The target was Protein yippee-like.

Target sequence: MGRTFLTHMGGIRIYSCANCETPLTNRAELISTRFTGATGRAFLFDKVVNIGFSEVQDRVMLTGRHMVRDVSCKNCGAKLGWIYEFANEESQRYKEGKVILERALVTESEGFEENPPPPPKPTPFPNMPQHIQ

Starting minibinder sequence: GGPLEPVEELKDVEEVMKAVEEVVEENKDERILPFLIKVDGKYLNVVVDYEKKKISIGQIKLKEGEEPSEIHYKVAKEIKKKFGDEFEIEIKN

The two are predicted to dock like this:
Amino acid sequence: MGRTFLTHMGGIRIYSCANCETPLTNRAELISTRFTGATGRAFLFDKVVNIGFSEVQDRVMLTGRHMVRDVSCKNCGAKLGWIYEFANEESQRYKEGKVILERALVTESEGFEENPPPPPKPTPFPNMPQHIQ
Amino acid sequence: GGPLEPVEELKDVEEVMKAVEEVVEENKDERILPFLIKVDGKYLNVVVDYEKKKISIGQIKLKEGEEPSEIHYKVAKEIKKKFGDEFEIEIKN
């Protein structure tokens, strides 16, 4: 079994692995930008695809005892962040099951969302300014 | 890792509320905004859920069995007074 299946979520803002550009998630899944990791600012996401997980680890943070797994890119193995498996403090449990991606370890790009076709517009004149299209 | 860096230690409930009001107003584009307040040697964790219109506040236990301090309850009371018309306020122990 040598090949890993990769998924694409779609969306208008795509977050991808900085090392190999594998798509990971999009802006609609972004819960909060107010986190910090080893490389600086980090983002909390509801759902992330194309990732692998380490074994579970205990970590004691300022916000209490947590159990986490490191998260890596499924395609290239680059470290990306972590997933919260358990948070001991009740005020921290909102993040259980959610994934941190470190800002420095991902790239953000424009995705495309298909716009509905514009309605037909009245065209009072068939002449030249073609500013409306 | 965890929520964004510790805030500077604030002097009293009045300074805490000024900071909280500013942070809550300035970050309305988040879905969930967690932040820490340091005051009277304690850390208070505030989590604002703009989608569900909930604010929770809890004092971080620095040692097992620690009860929330008076400062926690004073801050929670002020948050409920200021934000309770728009948000459901949840006080965690």

All structures and binding outcomes below are predictions drawn from modeled interfaces, not measurements.

## Candidate 1

The binder mutations G2→E and N45→K were applied to the starting design, the initial baseline. G2 had shared a backbone hydrogen bond with target T36, and N45 had hydrogen-bonded to target S91 and Q92. The pair was strongly disfavored by the calculation and was dropped. No reliable binding pose emerged; lysine may have been too long to replace asparagine's bonds, but neither mutation was tested alone.

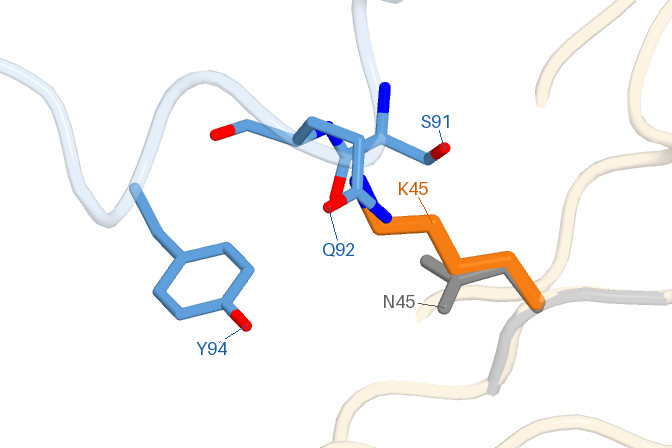
N45→K overlaid on the baseline pose near target S91, Q92 and Y94, with the old side chain gray, the new one orange and target residues blue. In every panel, a dashed line is a polar contact in that particular model; some don't hold up in repeat predictions, and the text doesn't count them.

## Candidate 2

R31→M and K92→Y replaced two positively charged binder residues, which had formed salt bridges with target D46 and E90, respectively. A large predicted loss left the baseline unchanged. The binder could not be placed with confidence, plausibly because neutral side chains cannot supply either charge pair.

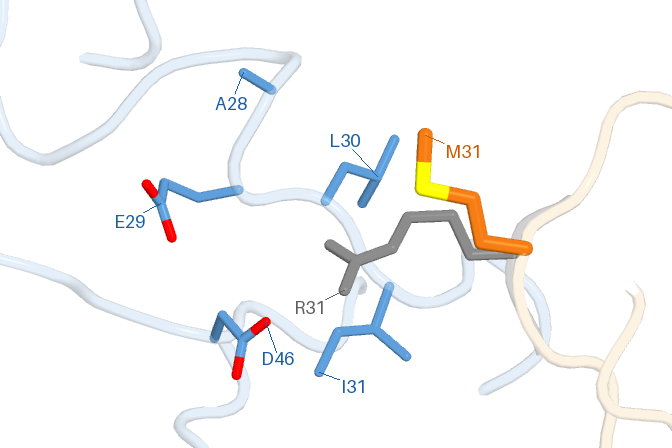
R31→M overlaid on the baseline pose near target L30, I31 and D46.

## Candidate 3

E30→S and R31→V altered neighboring loop residues. Binder E30 had hydrogen-bonded to target T33, while R31 had engaged target L30, I31 and D46. The pair was expected to hurt badly and was discarded. The pose became uncertain, perhaps because the shorter side chains could not reach their polar partners.

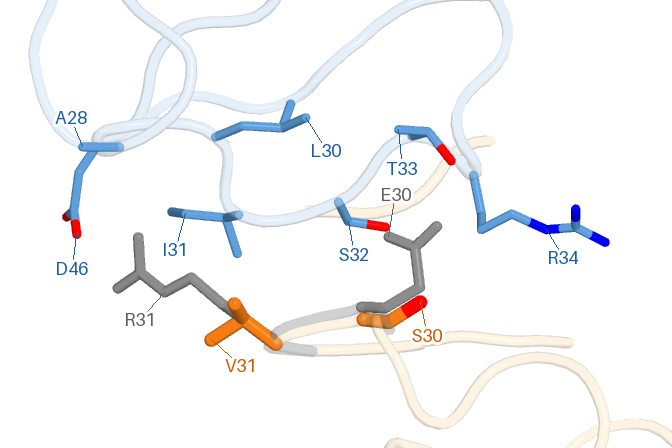
E30→S and R31→V overlaid on the baseline pose near target I31, T33 and D46.

## Candidate 4

G1→S and L4→R changed the binder's N-terminal loop. G1 had only brushed the target, whereas L4 had contacted target R34 and R41. The calculation was essentially indifferent, and neither was kept. In a shifted pose, binder R4 grazed target M61 and L62, and binder A19 met target F125, possibly offsetting the lost contacts.

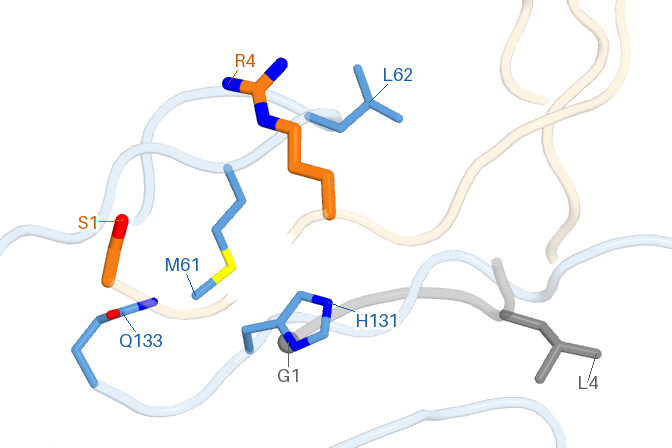
G1→S and L4→R near target M61, L62 and Q133, with the baseline binder overlaid on the new pose.

## Candidate 5

V47→I enlarged a residue in the binder's second strand that had rested against target Y94. It was favored by the calculation and entered the baseline. Binder I47 reached target S91 as well as Y94, and the shifted pose added a backbone hydrogen bond between binder R31 and target I31. The extra carbon probably improved the fit enough to outweigh contacts lost elsewhere.

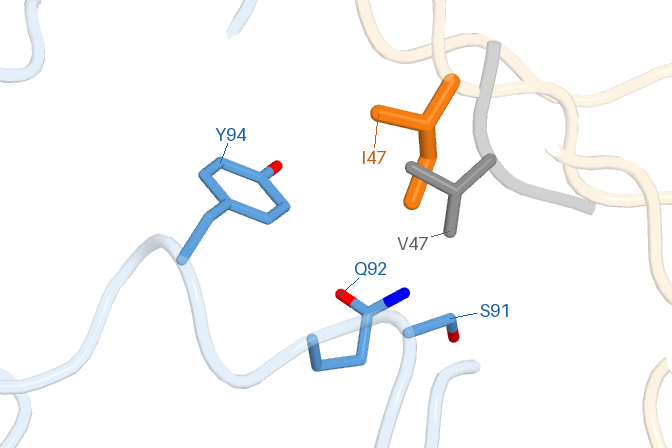
V47→I beside target S91, Q92 and Y94.

## Candidate 6

E8→D changed a loop residue with no persistent target contact, and L33→F a first-strand residue lying against target R34. The predicted loss was large, so both were rejected. No dependable pose resulted; a rigid ring may have fitted poorly along the arginine, though its effect was not isolated.

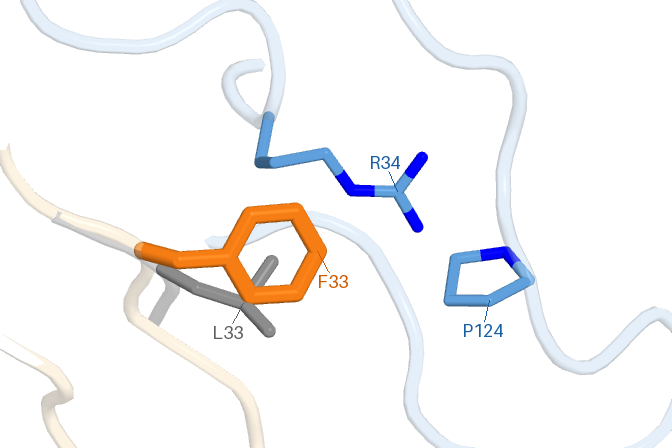
L33→F beside target R34 and P124.

## Candidate 7

E30→D shortened the acidic loop residue that had hydrogen-bonded to target T33. Predicted binding was about the same, and the baseline stood. Binder D30 bonded to target S32 and T33, but the pose moved and binder I47 and I60 lost contact with target Y94 and T63, respectively, suggesting an even trade.

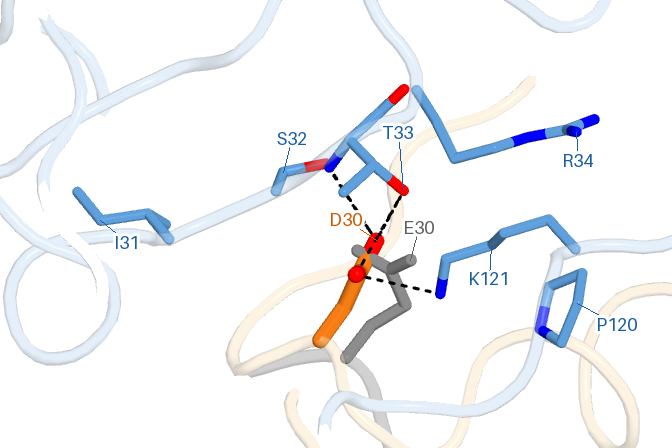
E30→D beside target S32, T33 and R34.

## Candidate 8

G2→I was combined with I47→K. In this baseline, binder G2 had no stable partner, while I47 lay against target S91 and Y94. The calculation heavily disfavored the pair, which was set aside. The complex could not be modeled confidently; placing a charge at a closely packed site was one possible cause.

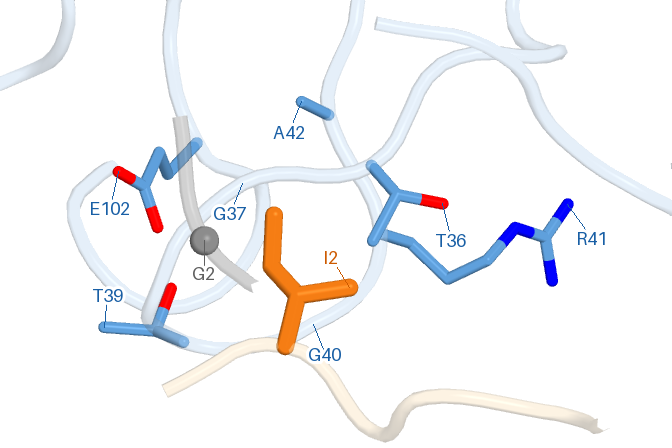
G2→I overlaid on the baseline pose near target T36, G37 and R41.

## Candidate 9

P3→S replaced a loop proline that had skimmed target T36, and I47→V restored valine at the position touching target S91 and Y94. The combination was expected to hurt and was not retained. Binder V47 contacted only Y94, and the backbone bond between binder R31 and target I31 disappeared. This mirrored candidate 5 and pointed to the valine, although serine may have contributed.

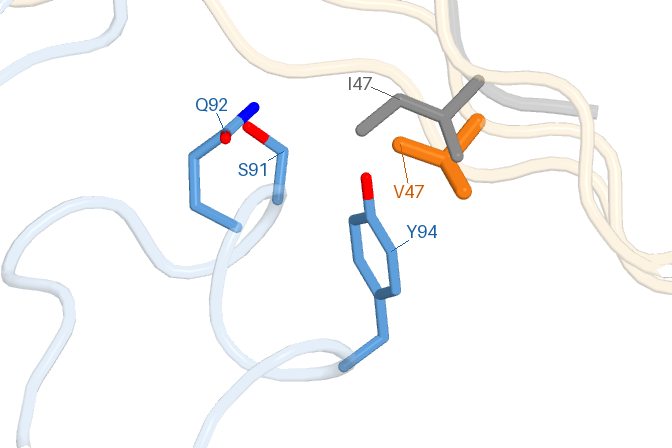
I47→V beside target S91, Q92 and Y94.

## Candidate 10

L4→Y changed a loop residue that now lacked a steady partner, and I32→F changed the first strand. Binder I32 had nestled against target I31 and Y94, with backbone hydrogen bonds to target I31 and S32. A severe predicted loss ruled the pair out. No trustworthy pose remained, possibly because the ring pushed the paired backbones apart.

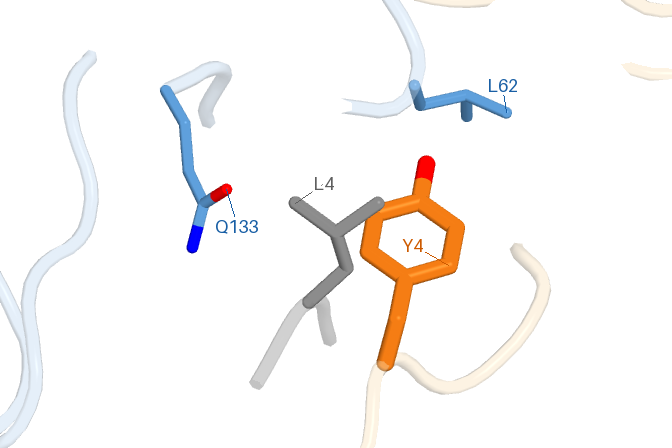
L4→Y overlaid on the baseline pose near target L62 and Q133.

## Candidate 11

I32→F, at the contact with target I31 and Y94, was next paired with L36→F, where the first strand lightly met target L62. This candidate was also strongly disfavored and dropped. Its placement was again unreliable, consistent with crowding at binder position 32 without proving it.

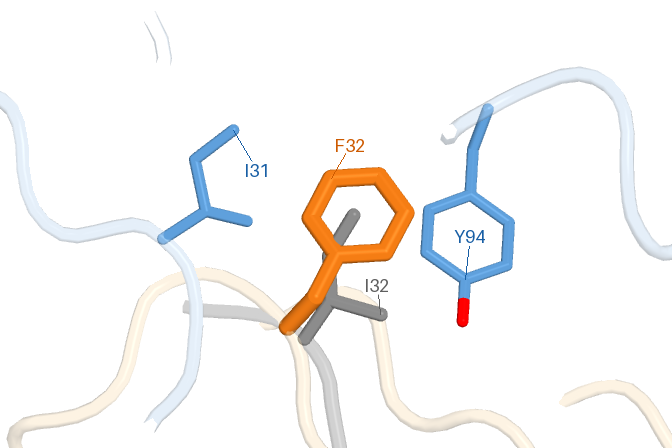
I32→F beside target I31 and Y94.

## Candidate 12

I32→V trimmed the same binder residue, while I60→F enlarged a loop residue resting on target L62 and T63. Together they were expected to hurt greatly, and the baseline was kept. With no credible pose, underfilling at position 32 could not be distinguished from crowding at position 60.

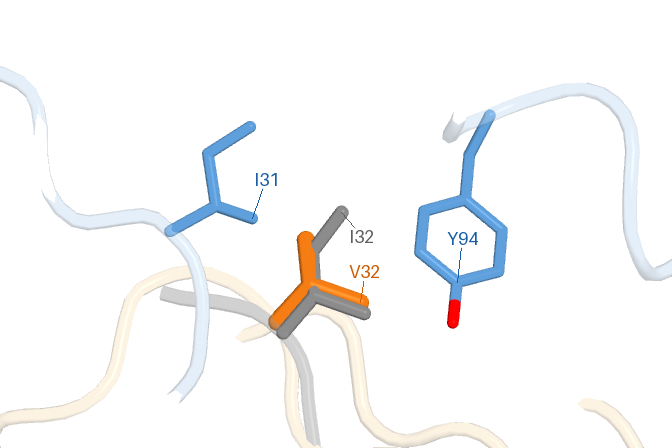
I32→V beside target I31 and Y94.

## Candidate 13

L36→I moved the branch point of a side chain in marginal contact with target L62. The predicted effect was neutral, and the baseline remained. Binder I36 only grazed target L62 and T63, apparently adding little hydrophobic contact.

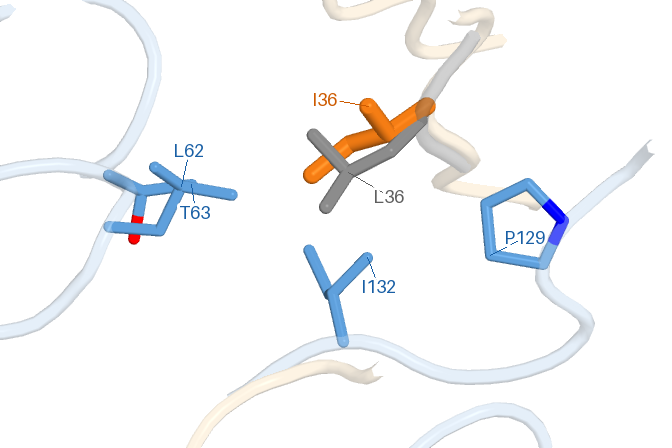
L36→I beside target L62, T63, P129 and I132.

## Candidate 14

L36→I, near target L62, was repeated with S56→E, at a third-strand position without lasting target contact. The pair gave a predicted gain, and both were carried forward. Binder E56 lay against target S91, while I36 contacted target L62 and I132 and formed a backbone hydrogen bond with target Q130. Since L36→I alone had been neutral, glutamate's longer reach probably mattered, by itself or together with the isoleucine.

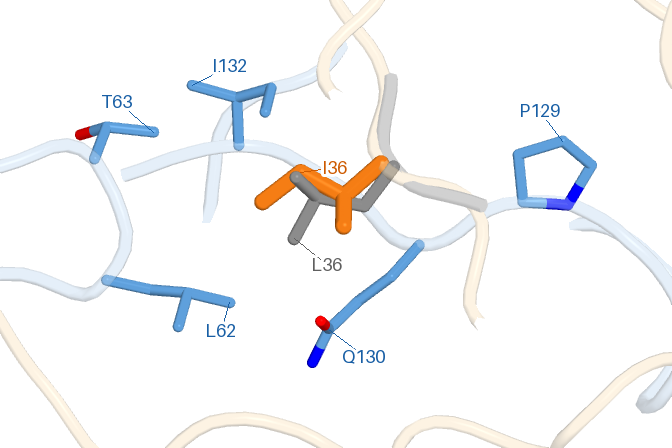
L36→I beside target L62, Q130 and I132.

## Candidate 15

N27→W altered a first-helix residue at the edge of target R34, and R31→M replaced the arginine engaging target I31 and D46. The calculation sharply disfavored them, and neither was adopted. As with every replacement of binder R31, the pose was unresolved. This suggested a need for the salt bridge, although R31 was never mutated alone.

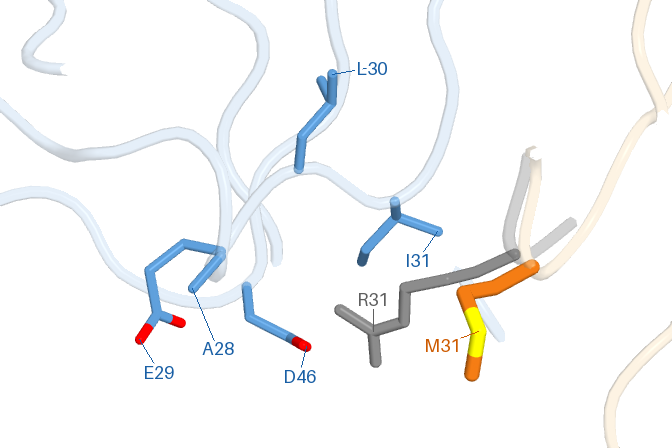
R31→M overlaid on the baseline pose near target L30, I31 and D46.

## Candidate 16

E8→L and E30→D changed two loop glutamates, which had contacted target P126 and T33, respectively. The predicted gain was large, and this became the baseline. Binder D30 kept hydrogen bonds to target T33 and also touched S32, while binder L8 merely brushed target R34. The pose shifted, bringing binder P3 against target M61 and W82 and giving binder L4 a backbone bond to target T36.

This seating of the N-terminal loop may explain the gain. E30→D had been neutral on an earlier baseline, hinting at a role for E8→L, which was not tested separately.

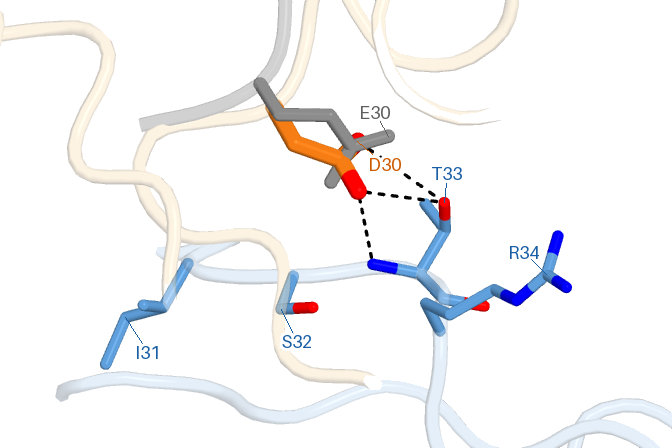
E30→D beside target S32, T33 and R34.

## Candidate 17

P6→L replaced a loop proline lying against target T36. It was expected to hurt and was rejected. Leucine preserved that contact and binder E5 gained one with target L62, but binder V23 parted from target R34. These contacts did not clearly explain the loss; proline's rigidity may have steadied the loop.

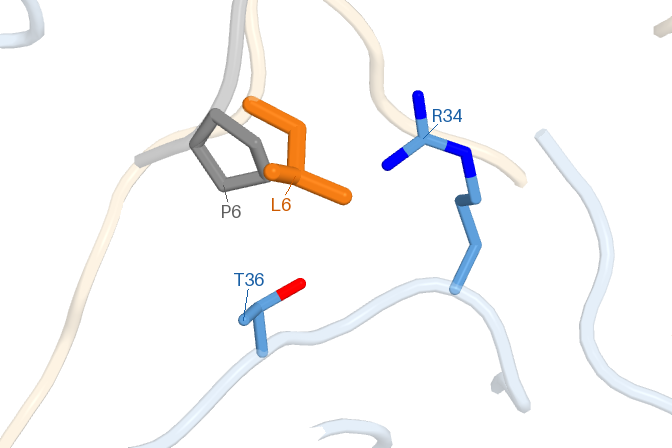
P6→L beside target R34 and T36.

## Final design and target preferences

Candidate 16 was the best overall, with a large predicted gain over the start. It carried E8→L, E30→D, L36→I, V47→I and S56→E.

Final sequence: GGPLEPVLELKDVEEVMKAVEEVVEENKDDRILPFIIKVDGKYLNVIVDYEKKKIEIGQIKLKEGEEPSEIHYKVAKEIKKKFGDEFEIEIKN

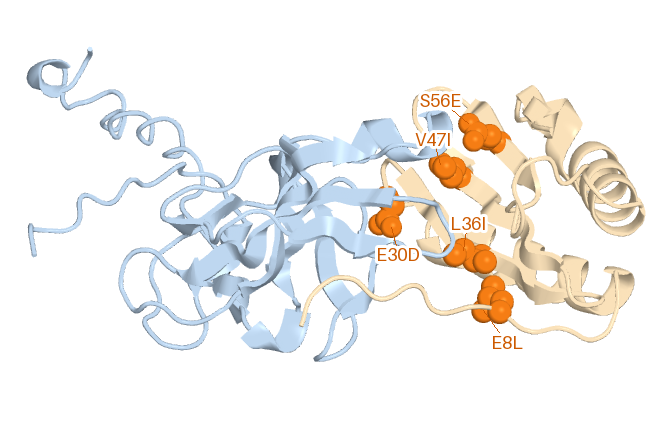
The final complex, with the target pale blue, the binder pale orange and side chains differing from the start as orange spheres.

The predictions favored an interface centered on binder positions 30–34, running along target residues 30–35. It used either acidic residue at 30 to hydrogen-bond with target T33, arginine at 31 to pair with target D46, isoleucine at 32 against target I31 and Y94, and leucine at 33 along target R34.

Around this core, they favored isoleucine over valine at binder position 47 and, alongside I36, glutamate at 56, both facing target S91. Aliphatic side chains at binder positions 36 and 60 covered target L62. The N-terminal loop did best with prolines at 3 and 6, against target W82 and T36, in a design with leucine at 8.

The predictions argued against leucine at binder position 6. On the less direct evidence of paired mutations, they also argued against removing R31, placing lysine at 45 or 47, and introducing phenylalanine at 32, 33, 36 or 60.